A lone phenylalanine, the only aromatic residue in the site, sits on a helical surface of a phage tail protein from Escherichia coli. Leucines and alanines keep it company, acidic side chains lie along the same surface, and a nearby loop carries a proline and an arginine. This is the target for a minibinder of 63 residues.

The target sequence, which may be one domain of the protein: MTQLASLTAFIENNLPARARIPFTSDMDDITLVPFTKSLGHGQLCTQVRKYTAFLRWDAWPYRKLNPDLVFSLVEAWLADNGGDLRQRLAPDAPAVDVEVDDENEVAWLEISLPLVLSHDTG

The starting binder: PRILRFKVDGKAYELRIDGDDAYLNDGKSESDAYPIWSSDGKNLRVFDFDTRILYRVPIKDLQ

In silico complex, binder last:
């Protein structure tokens, strides 16, 4: 299971019913990072993929629903599931971007965070 | 409603869970709160909407 799939499932499983606004989860900006692992008879170079995970809500009802609900879920997930490899190679904190549609009282809400794609995700 | 009690750094808290709503009381004031159960079932994390502190409480320490 990828880190993105784990984070997505955590959010889907933990949001209360009133906050289950449709969202998308995508990976983008994939880069290959050489990761040299020393074995007794030589070196094994494996590649770790860094990527940016994007969680997007097109229409978050910001006057009715505090987005701290999802921010706290992401923080909780990172605390329990971020892992040592991410901490070494992609330690940046999550970022939030918001575009308000005042006429409809909703916001486009985006959470982005760097994750890693490898077999060592927990 | 469900009531859970715990301590963090010696300070006592009471979490009251009522359906989708939760409230955290520190003995002086009550805040809206959000309980988040860890996937492994070993921890409860409680987000306080007023202070924006996310507490970690091992499940074994709940009363």

Every structure and outcome here is computed, so each shift in binding is a prediction rather than a measurement.

The binder meets the target mainly with its strands. From strand 4, Tyr34 and Ile36 lie over a greasy patch formed by the target's Phe10, Pro16, Leu69 and Leu73. The binder's Phe47, Phe49 and Leu54 rest along the helix running from target Asp68 to Asp80, while its Arg52 and Arg45 pair with those aspartates, respectively. Each candidate makes one change to the binder and is compared with the parent, the best design up to that point.

What does Arg45Tyr do on strand 5?

Result: The change is predicted to be tolerated, ranking about level with the parent, which stays. Arginine packs on the target's Ala76 and forms a salt bridge with Asp80. Tyrosine hydrogen-bonds to Asp80 instead and spreads its packing to Ala79 and Asp80. The binder's Asp40 also ends up near that aspartate, and the like charges may offset any gain.

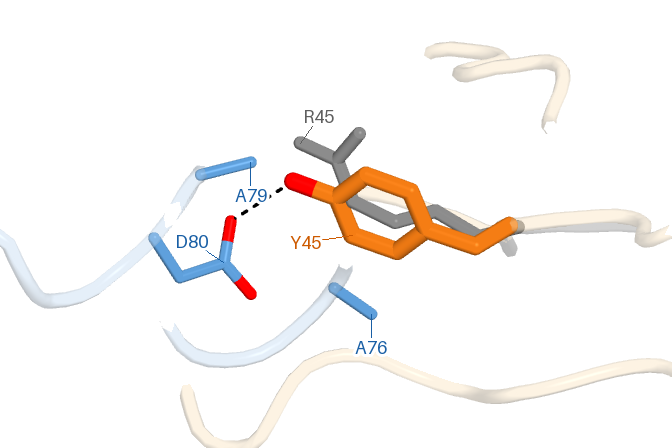
Arg45Tyr beside target Ala76, Ala79 and Asp80, with the old side chain gray, the new one orange and target residues blue. In every panel, a dashed line is a polar contact in that particular model; some don't hold up in repeat predictions, and the text doesn't count them.

How does a short amide fare there, in Arg45Asn?

Result: Predicted binding is essentially unchanged, and the parent is kept. Asparagine still touches target Ala76 and hydrogen-bonds to Asp80. Meanwhile the binder's Arg56 packs on target Ala79 and takes up a salt bridge with Asp80, perhaps covering for the missing charge.

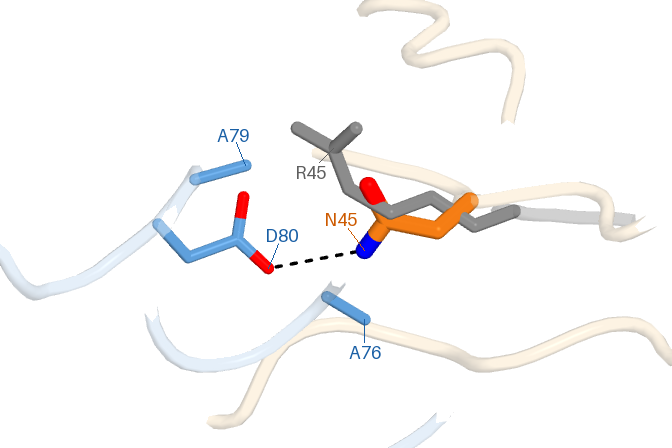
Arg45Asn with target Ala76, Ala79 and Asp80.

What happens on strand 6 with Leu54Gln?

Result: This candidate ranks worse. Leucine lies against the target's Glu75 and Ala76, and glutamine gives up that packing for a hydrogen bond to the backbone of Ser72. A helix backbone already has hydrogen-bond partners of its own, so the new bond is probably poor payment for the lost nonpolar contact.

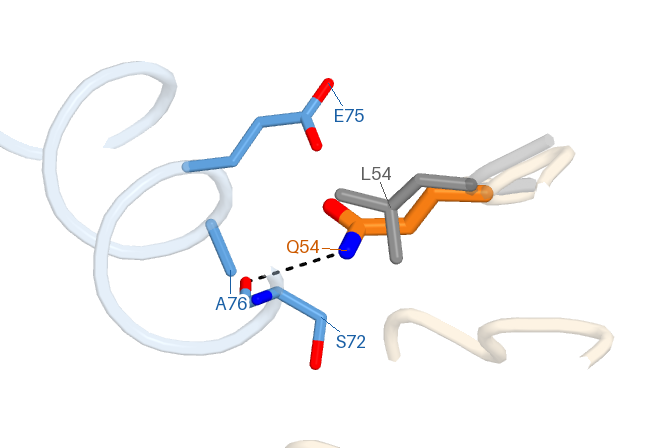
Leu54Gln with target Ser72, Glu75 and Ala76.

How does strand 4 take Tyr34Lys?

Result: Predicted binding is weaker. Tyrosine covers the target's Pro16, Leu69 and Leu73 and hydrogen-bonds to the backbone of Asn14. The lysine variant yields no reliable model of the complex, but a charge is a plausible misfit among such nonpolar neighbors.

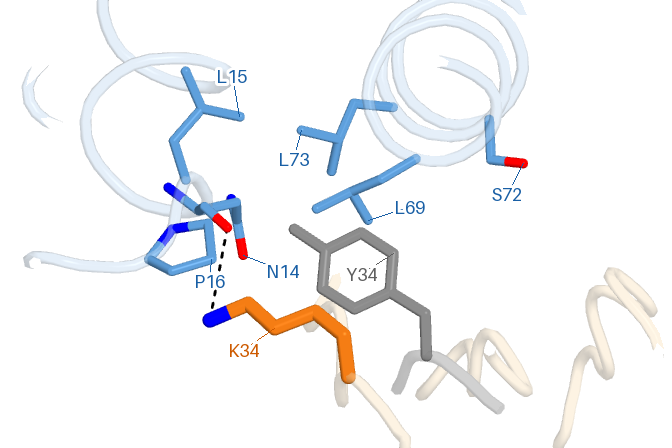
Tyr34Lys with target Asn14, Leu15, Pro16, Leu69, Ser72 and Leu73.

What about Trp37Ser, farther along that strand?

Result: The change is predicted to be severely damaging. Tryptophan only grazes the target's Phe10 and Asn14, yet with serine the binder cannot be placed with confidence. Such light contact does not explain the loss. The large ring may support the binder's own structure.

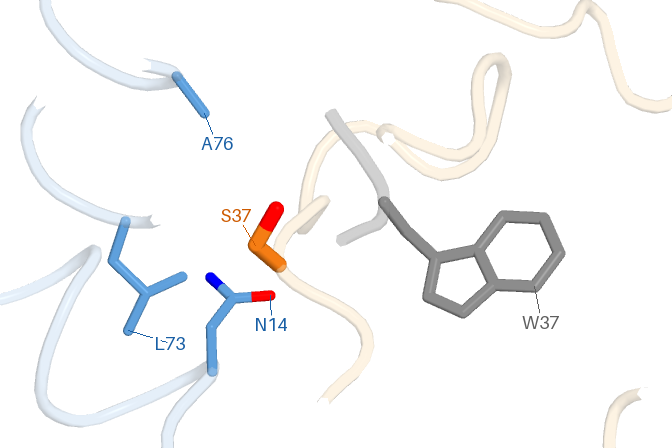
Trp37Ser laid onto the parent's pose, with target Asn14, Leu73 and Ala76.

What comes of swapping isomers with Ile36Leu?

Result: It ranks far worse. Isoleucine nestles among the target's Phe10, Ser72, Leu73 and Ala76, and the leucine version has no dependable pose. The two are equally large and similarly greasy, which points to shape. Isoleucine branches next to the backbone, a geometry that suits strands and may also suit this hollow.

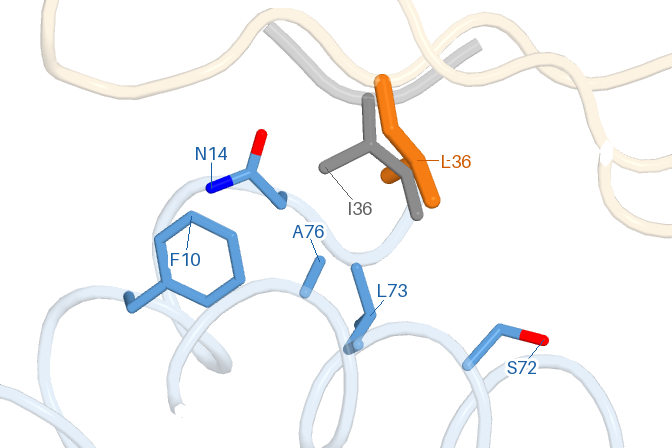
Ile36Leu with target Phe10, Asn14, Ser72, Leu73 and Ala76.

And what does leucine do at position 34, in Tyr34Leu?

Result: Predicted binding is stronger, and this candidate becomes the parent. Leucine keeps the packing on target Pro16, Leu69 and Leu73 while dropping the hydrogen bond to Asn14. The binder's Asp20 now also rests on target Pro16 and Ala17 and bonds to the Ala17 backbone. A smaller hydrophobe may let the binder settle closer to this loop. Together with the lysine result, this suggests that nonpolar character matters more here than the hydroxyl.

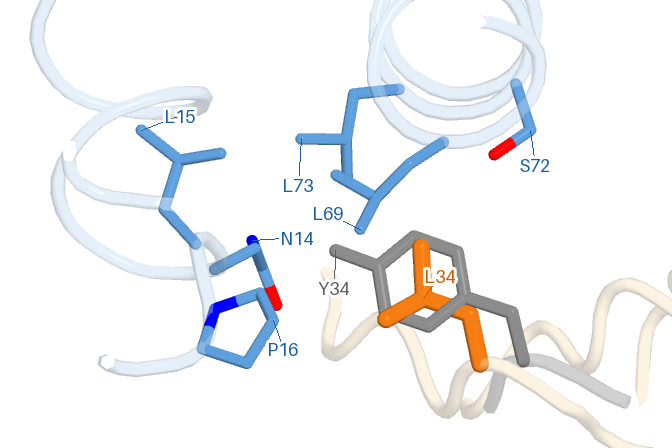
Tyr34Leu with target Asn14, Leu15, Pro16, Leu69, Ser72 and Leu73.

What is the effect of Arg52Trp on strand 6?

Result: Predicted binding is much weaker. Arginine makes a salt bridge with the target's Asp68, which a neutral tryptophan cannot reproduce, and no convincing complex emerges. The lost charge, the added bulk or both could be responsible.

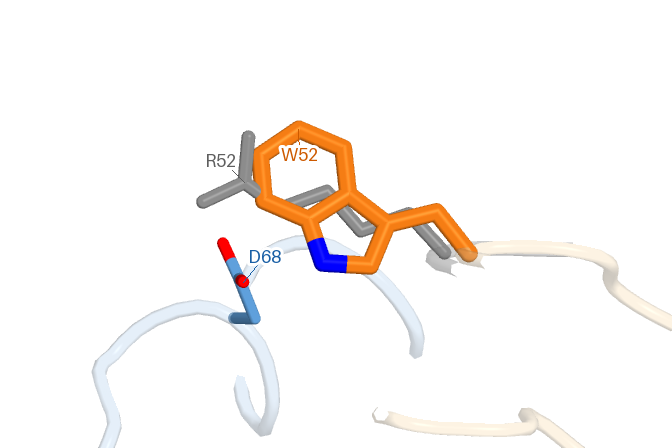
Arg52Trp with target Asp68.

How does Asp21Ser play out on strand 3?

Result: This candidate falls far below the parent. Aspartate forms a salt bridge with the target's Arg18, and with serine the binder's placement becomes uncertain. Serine may simply be too short to engage the arginine, though this change alone cannot separate reach from charge.

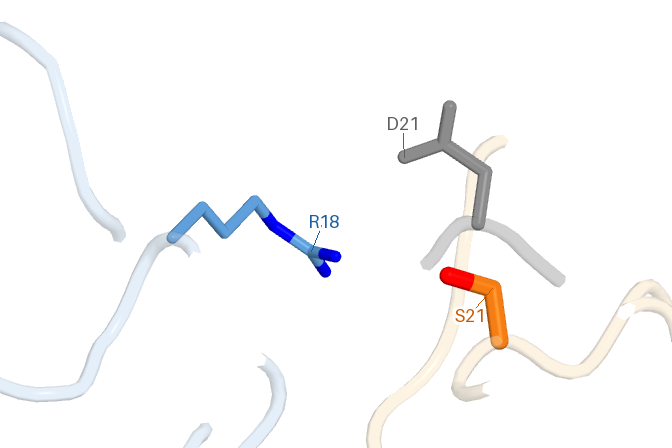
Asp21Ser laid onto the parent's pose, with target Arg18.

What does an aromatic ring bring in Ile36Phe?

Result: It is predicted to be highly damaging. The isoleucine's fit against target Phe10, Ser72, Leu73 and Ala76 gives way to a complex too uncertain to interpret. Phenylalanine is bulkier and, like leucine, lacks the branch beside the backbone, so being hydrophobic is apparently not enough here.

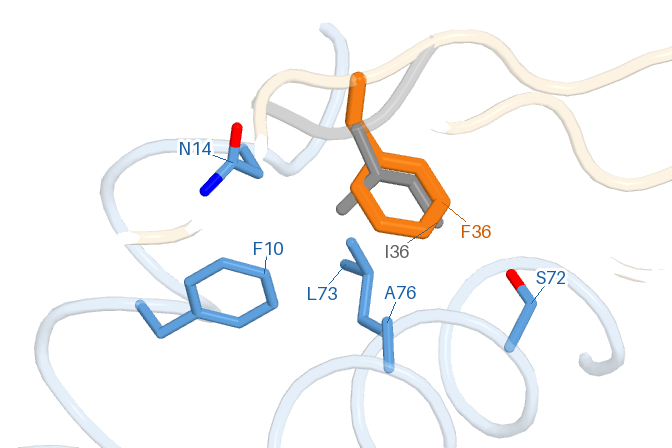
Ile36Phe with target Phe10, Asn14, Ser72, Leu73 and Ala76.

What if one ring replaces another, in Phe49His?

Result: The candidate ranks much worse. From a binder loop, phenylalanine leans on the target's Asn66, Asp68 and Leu69. The histidine variant has no trustworthy pose, and its smaller, more polar ring likely makes a poorer cover for Leu69.

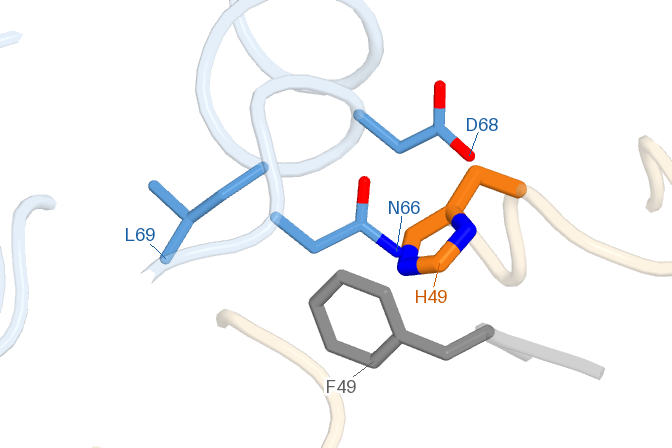
Phe49His laid onto the parent's pose, with target Asn66, Asp68 and Leu69.

Back on strand 5, how does Arg45Leu do?

Result: Predicted binding drops sharply, and no well-defined complex is found. Leucine could in principle take over arginine's packing on target Ala76, but it has nothing to offer Asp80. Arginine, tyrosine and asparagine can all donate a hydrogen bond to that carboxylate, which looks like the common requirement.

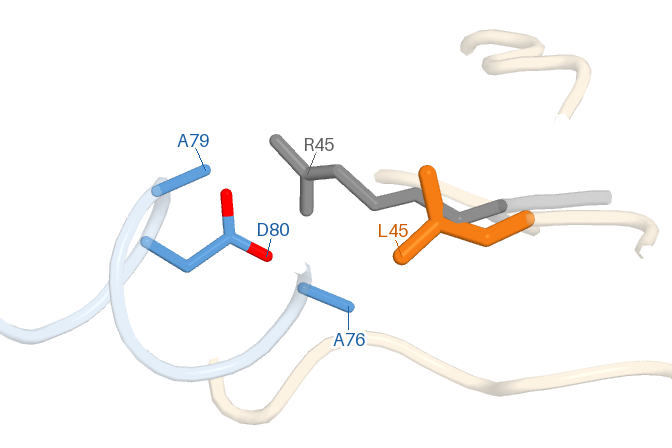
Arg45Leu with target Ala76, Ala79 and Asp80.

What difference does an extra methylene make in Asp20Glu?

Result: It ranks worse. In the parent, this loop aspartate packs on the target's Pro16 and Ala17, bonds to the backbone of Ala17 and Arg18, and forms a salt bridge with Arg18. Glutamate keeps only the Pro16 packing and the bond to Ala17, and the binder's Leu34 loses touch with Pro16. With the charge unchanged, the longer side chain seems to spoil a close fit.

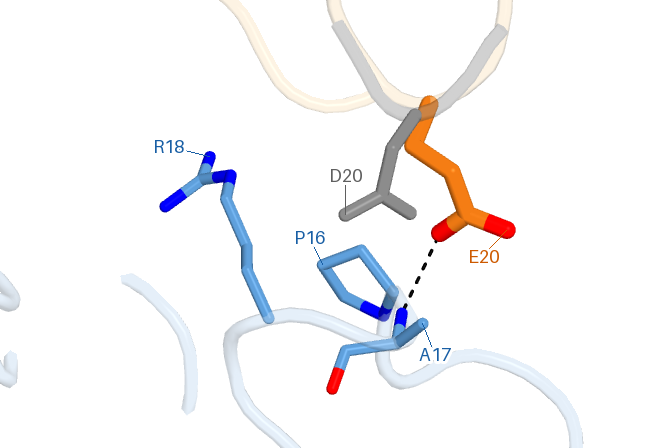
Asp20Glu with target Pro16, Ala17 and Arg18.

How does Arg45Tyr fare now that the parent carries Leu34?

Result: This time it is predicted to be advantageous, and it joins the parent. As before, tyrosine trades the salt bridge for a hydrogen bond to target Asp80 and packs on Ala76, Ala79 and Asp80, with the binder's Asp40 near the like charge. What is new is a hydrogen bond from the backbone of binder Ser39 to Asp80. Leu34 may seat the binder slightly differently and so allow that bond. The same change can rank differently in a different parent.

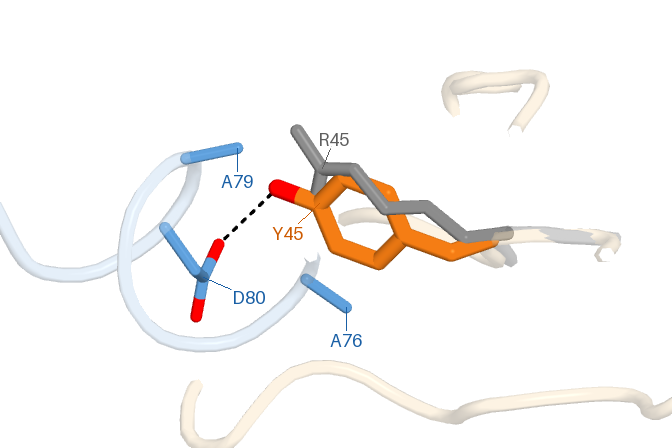
Arg45Tyr in the Leu34 parent, with target Ala76, Ala79 and Asp80.

What does a positive charge do in Leu54Arg?

Result: Predicted binding is far weaker. Leucine packs on the target's Glu75 and Ala76, and although arginine might be expected to pair with the glutamate, the complex can no longer be modelled reliably. As with glutamine, the likely reading is that this spot prefers a compact nonpolar side chain.

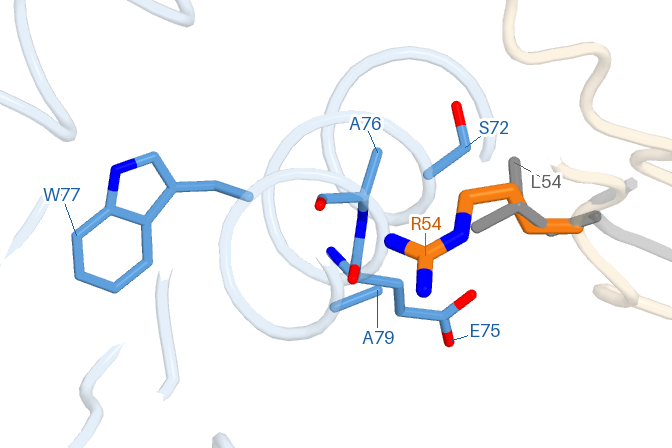
Leu54Arg laid onto the parent's pose, with target Ser72, Glu75, Ala76, Trp77 and Ala79.

What follows from Ser31Thr on strand 4?

Result: The change is predicted to be tolerated, with no clear gain, so the parent stands. Neither serine nor threonine makes lasting contact with the target. The binder's Arg52 picks up some packing on target Asp68, without a noticeable effect on rank.

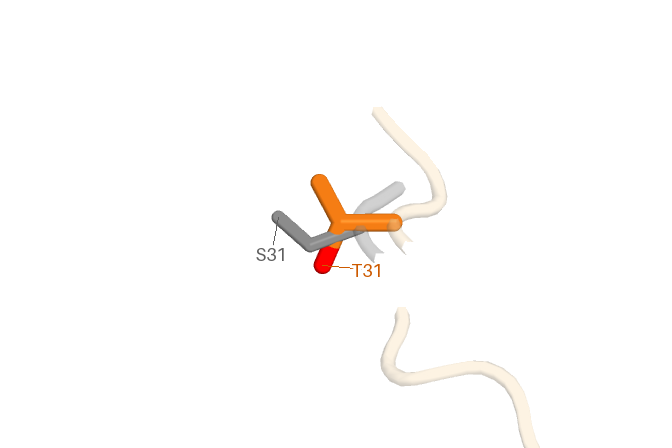
Ser31Thr, with no target residue close enough to draw.

How does Asp21Gln affect the contact with the target's arginine?

Result: This candidate ranks better and takes over as the parent. Glutamine packs against target Arg18 where aspartate made a salt bridge. The binder's Asp20 also loses its own salt bridge to Arg18 and its bond to the Ala17 backbone, so the contacts do not readily explain the gain. Negative charge at position 21 is evidently dispensable, and glutamine may supply a reach that serine lacks.

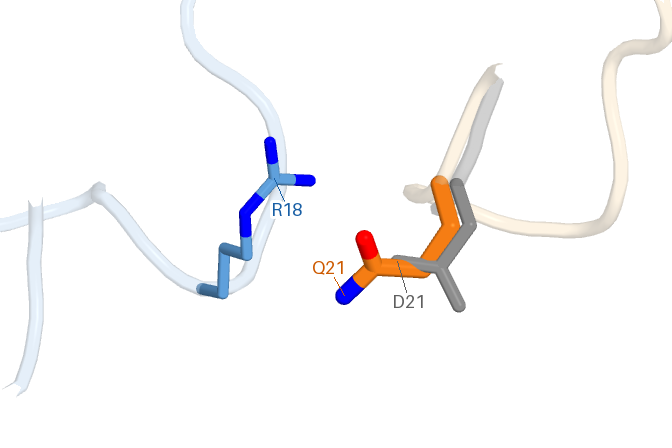
Asp21Gln with target Arg18.

What happens with the strand-friendly residue in Trp37Thr?

Result: It is predicted to be very damaging, and leaves the binder without a credible pose. In this parent, Trp37 hydrogen-bonds to target Asn14 through its backbone, which threonine could do as well. Again the contacts fall short as an explanation, but both small replacements suggest that the ring's bulk matters.

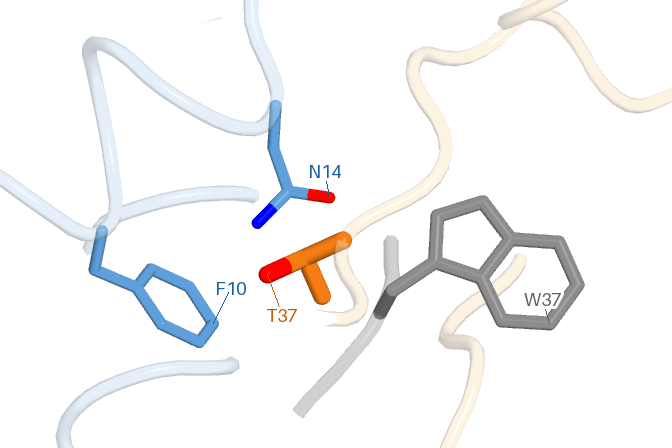
Trp37Thr laid onto the parent's pose, with target Phe10 and Asn14.

Where does an acid lead, in Tyr45Glu?

Result: The candidate ranks far worse, and its position on the target is unresolved. Tyrosine covers target Ala76 and Ala79 and hydrogen-bonds to Asp80. Glutamate would face that aspartate with a like charge and no donor, with the binder's Asp40 already close by, so repulsion is a likely cause.

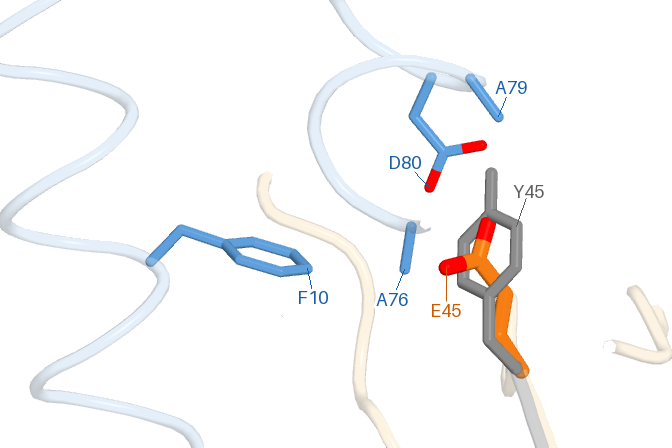
Tyr45Glu with target Phe10, Ala76, Ala79 and Asp80.

The best design overall carries Asp21Gln + Tyr34Leu + Arg45Tyr. It ranks far better than the starting binder, and its interface is predicted with confidence.

Its sequence: PRILRFKVDGKAYELRIDGDQAYLNDGKSESDALPIWSSDGKNLYVFDFDTRILYRVPIKDLQ

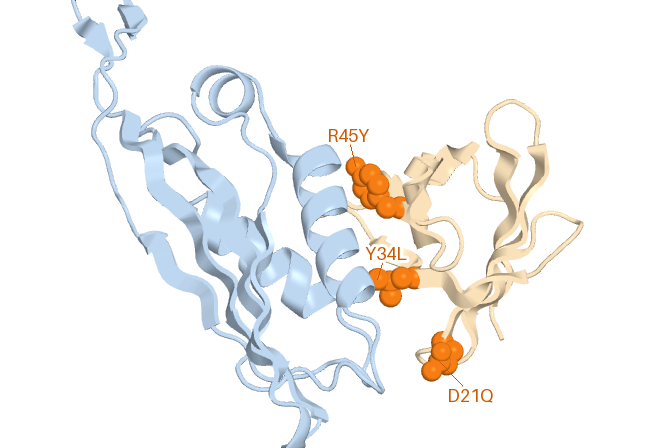
The whole final complex, with the target pale blue, the binder pale orange and the side chains that differ from the start as orange spheres.

So what does this target want from a binder? At the center, the predictions favor nonpolar side chains of the proper shape: binder Ile36 against the target's Phe10, Leu73 and Ala76, and Leu34 over its Pro16, Leu69 and Leu73. Along the target helix they favor Phe49 by Leu69 and Leu54 by Glu75 and Ala76. The binder's Phe47 packs on target Asp68 and Ser72, although no candidate tests it.

Around the edges, the predictions favor well-matched polar partners. Binder Arg52 pairs with target Asp68. Position 45 appears to need a hydrogen-bond donor for target Asp80, with tyrosine outranking arginine once Leu34 is present. At the target's Pro16 to Arg18 loop, the preference is for a short aspartate at binder position 20 and a glutamine at 21. The binder's Trp37 is worth keeping despite its modest contact.

The predictions argue against lysine at binder position 34, polar replacements at 49 and 54, leucine or phenylalanine at 36, and small residues at 37. They also disfavor glutamate at 20, serine at 21, tryptophan at 52, and an acid or a purely greasy side chain at 45, facing the target's Asp80.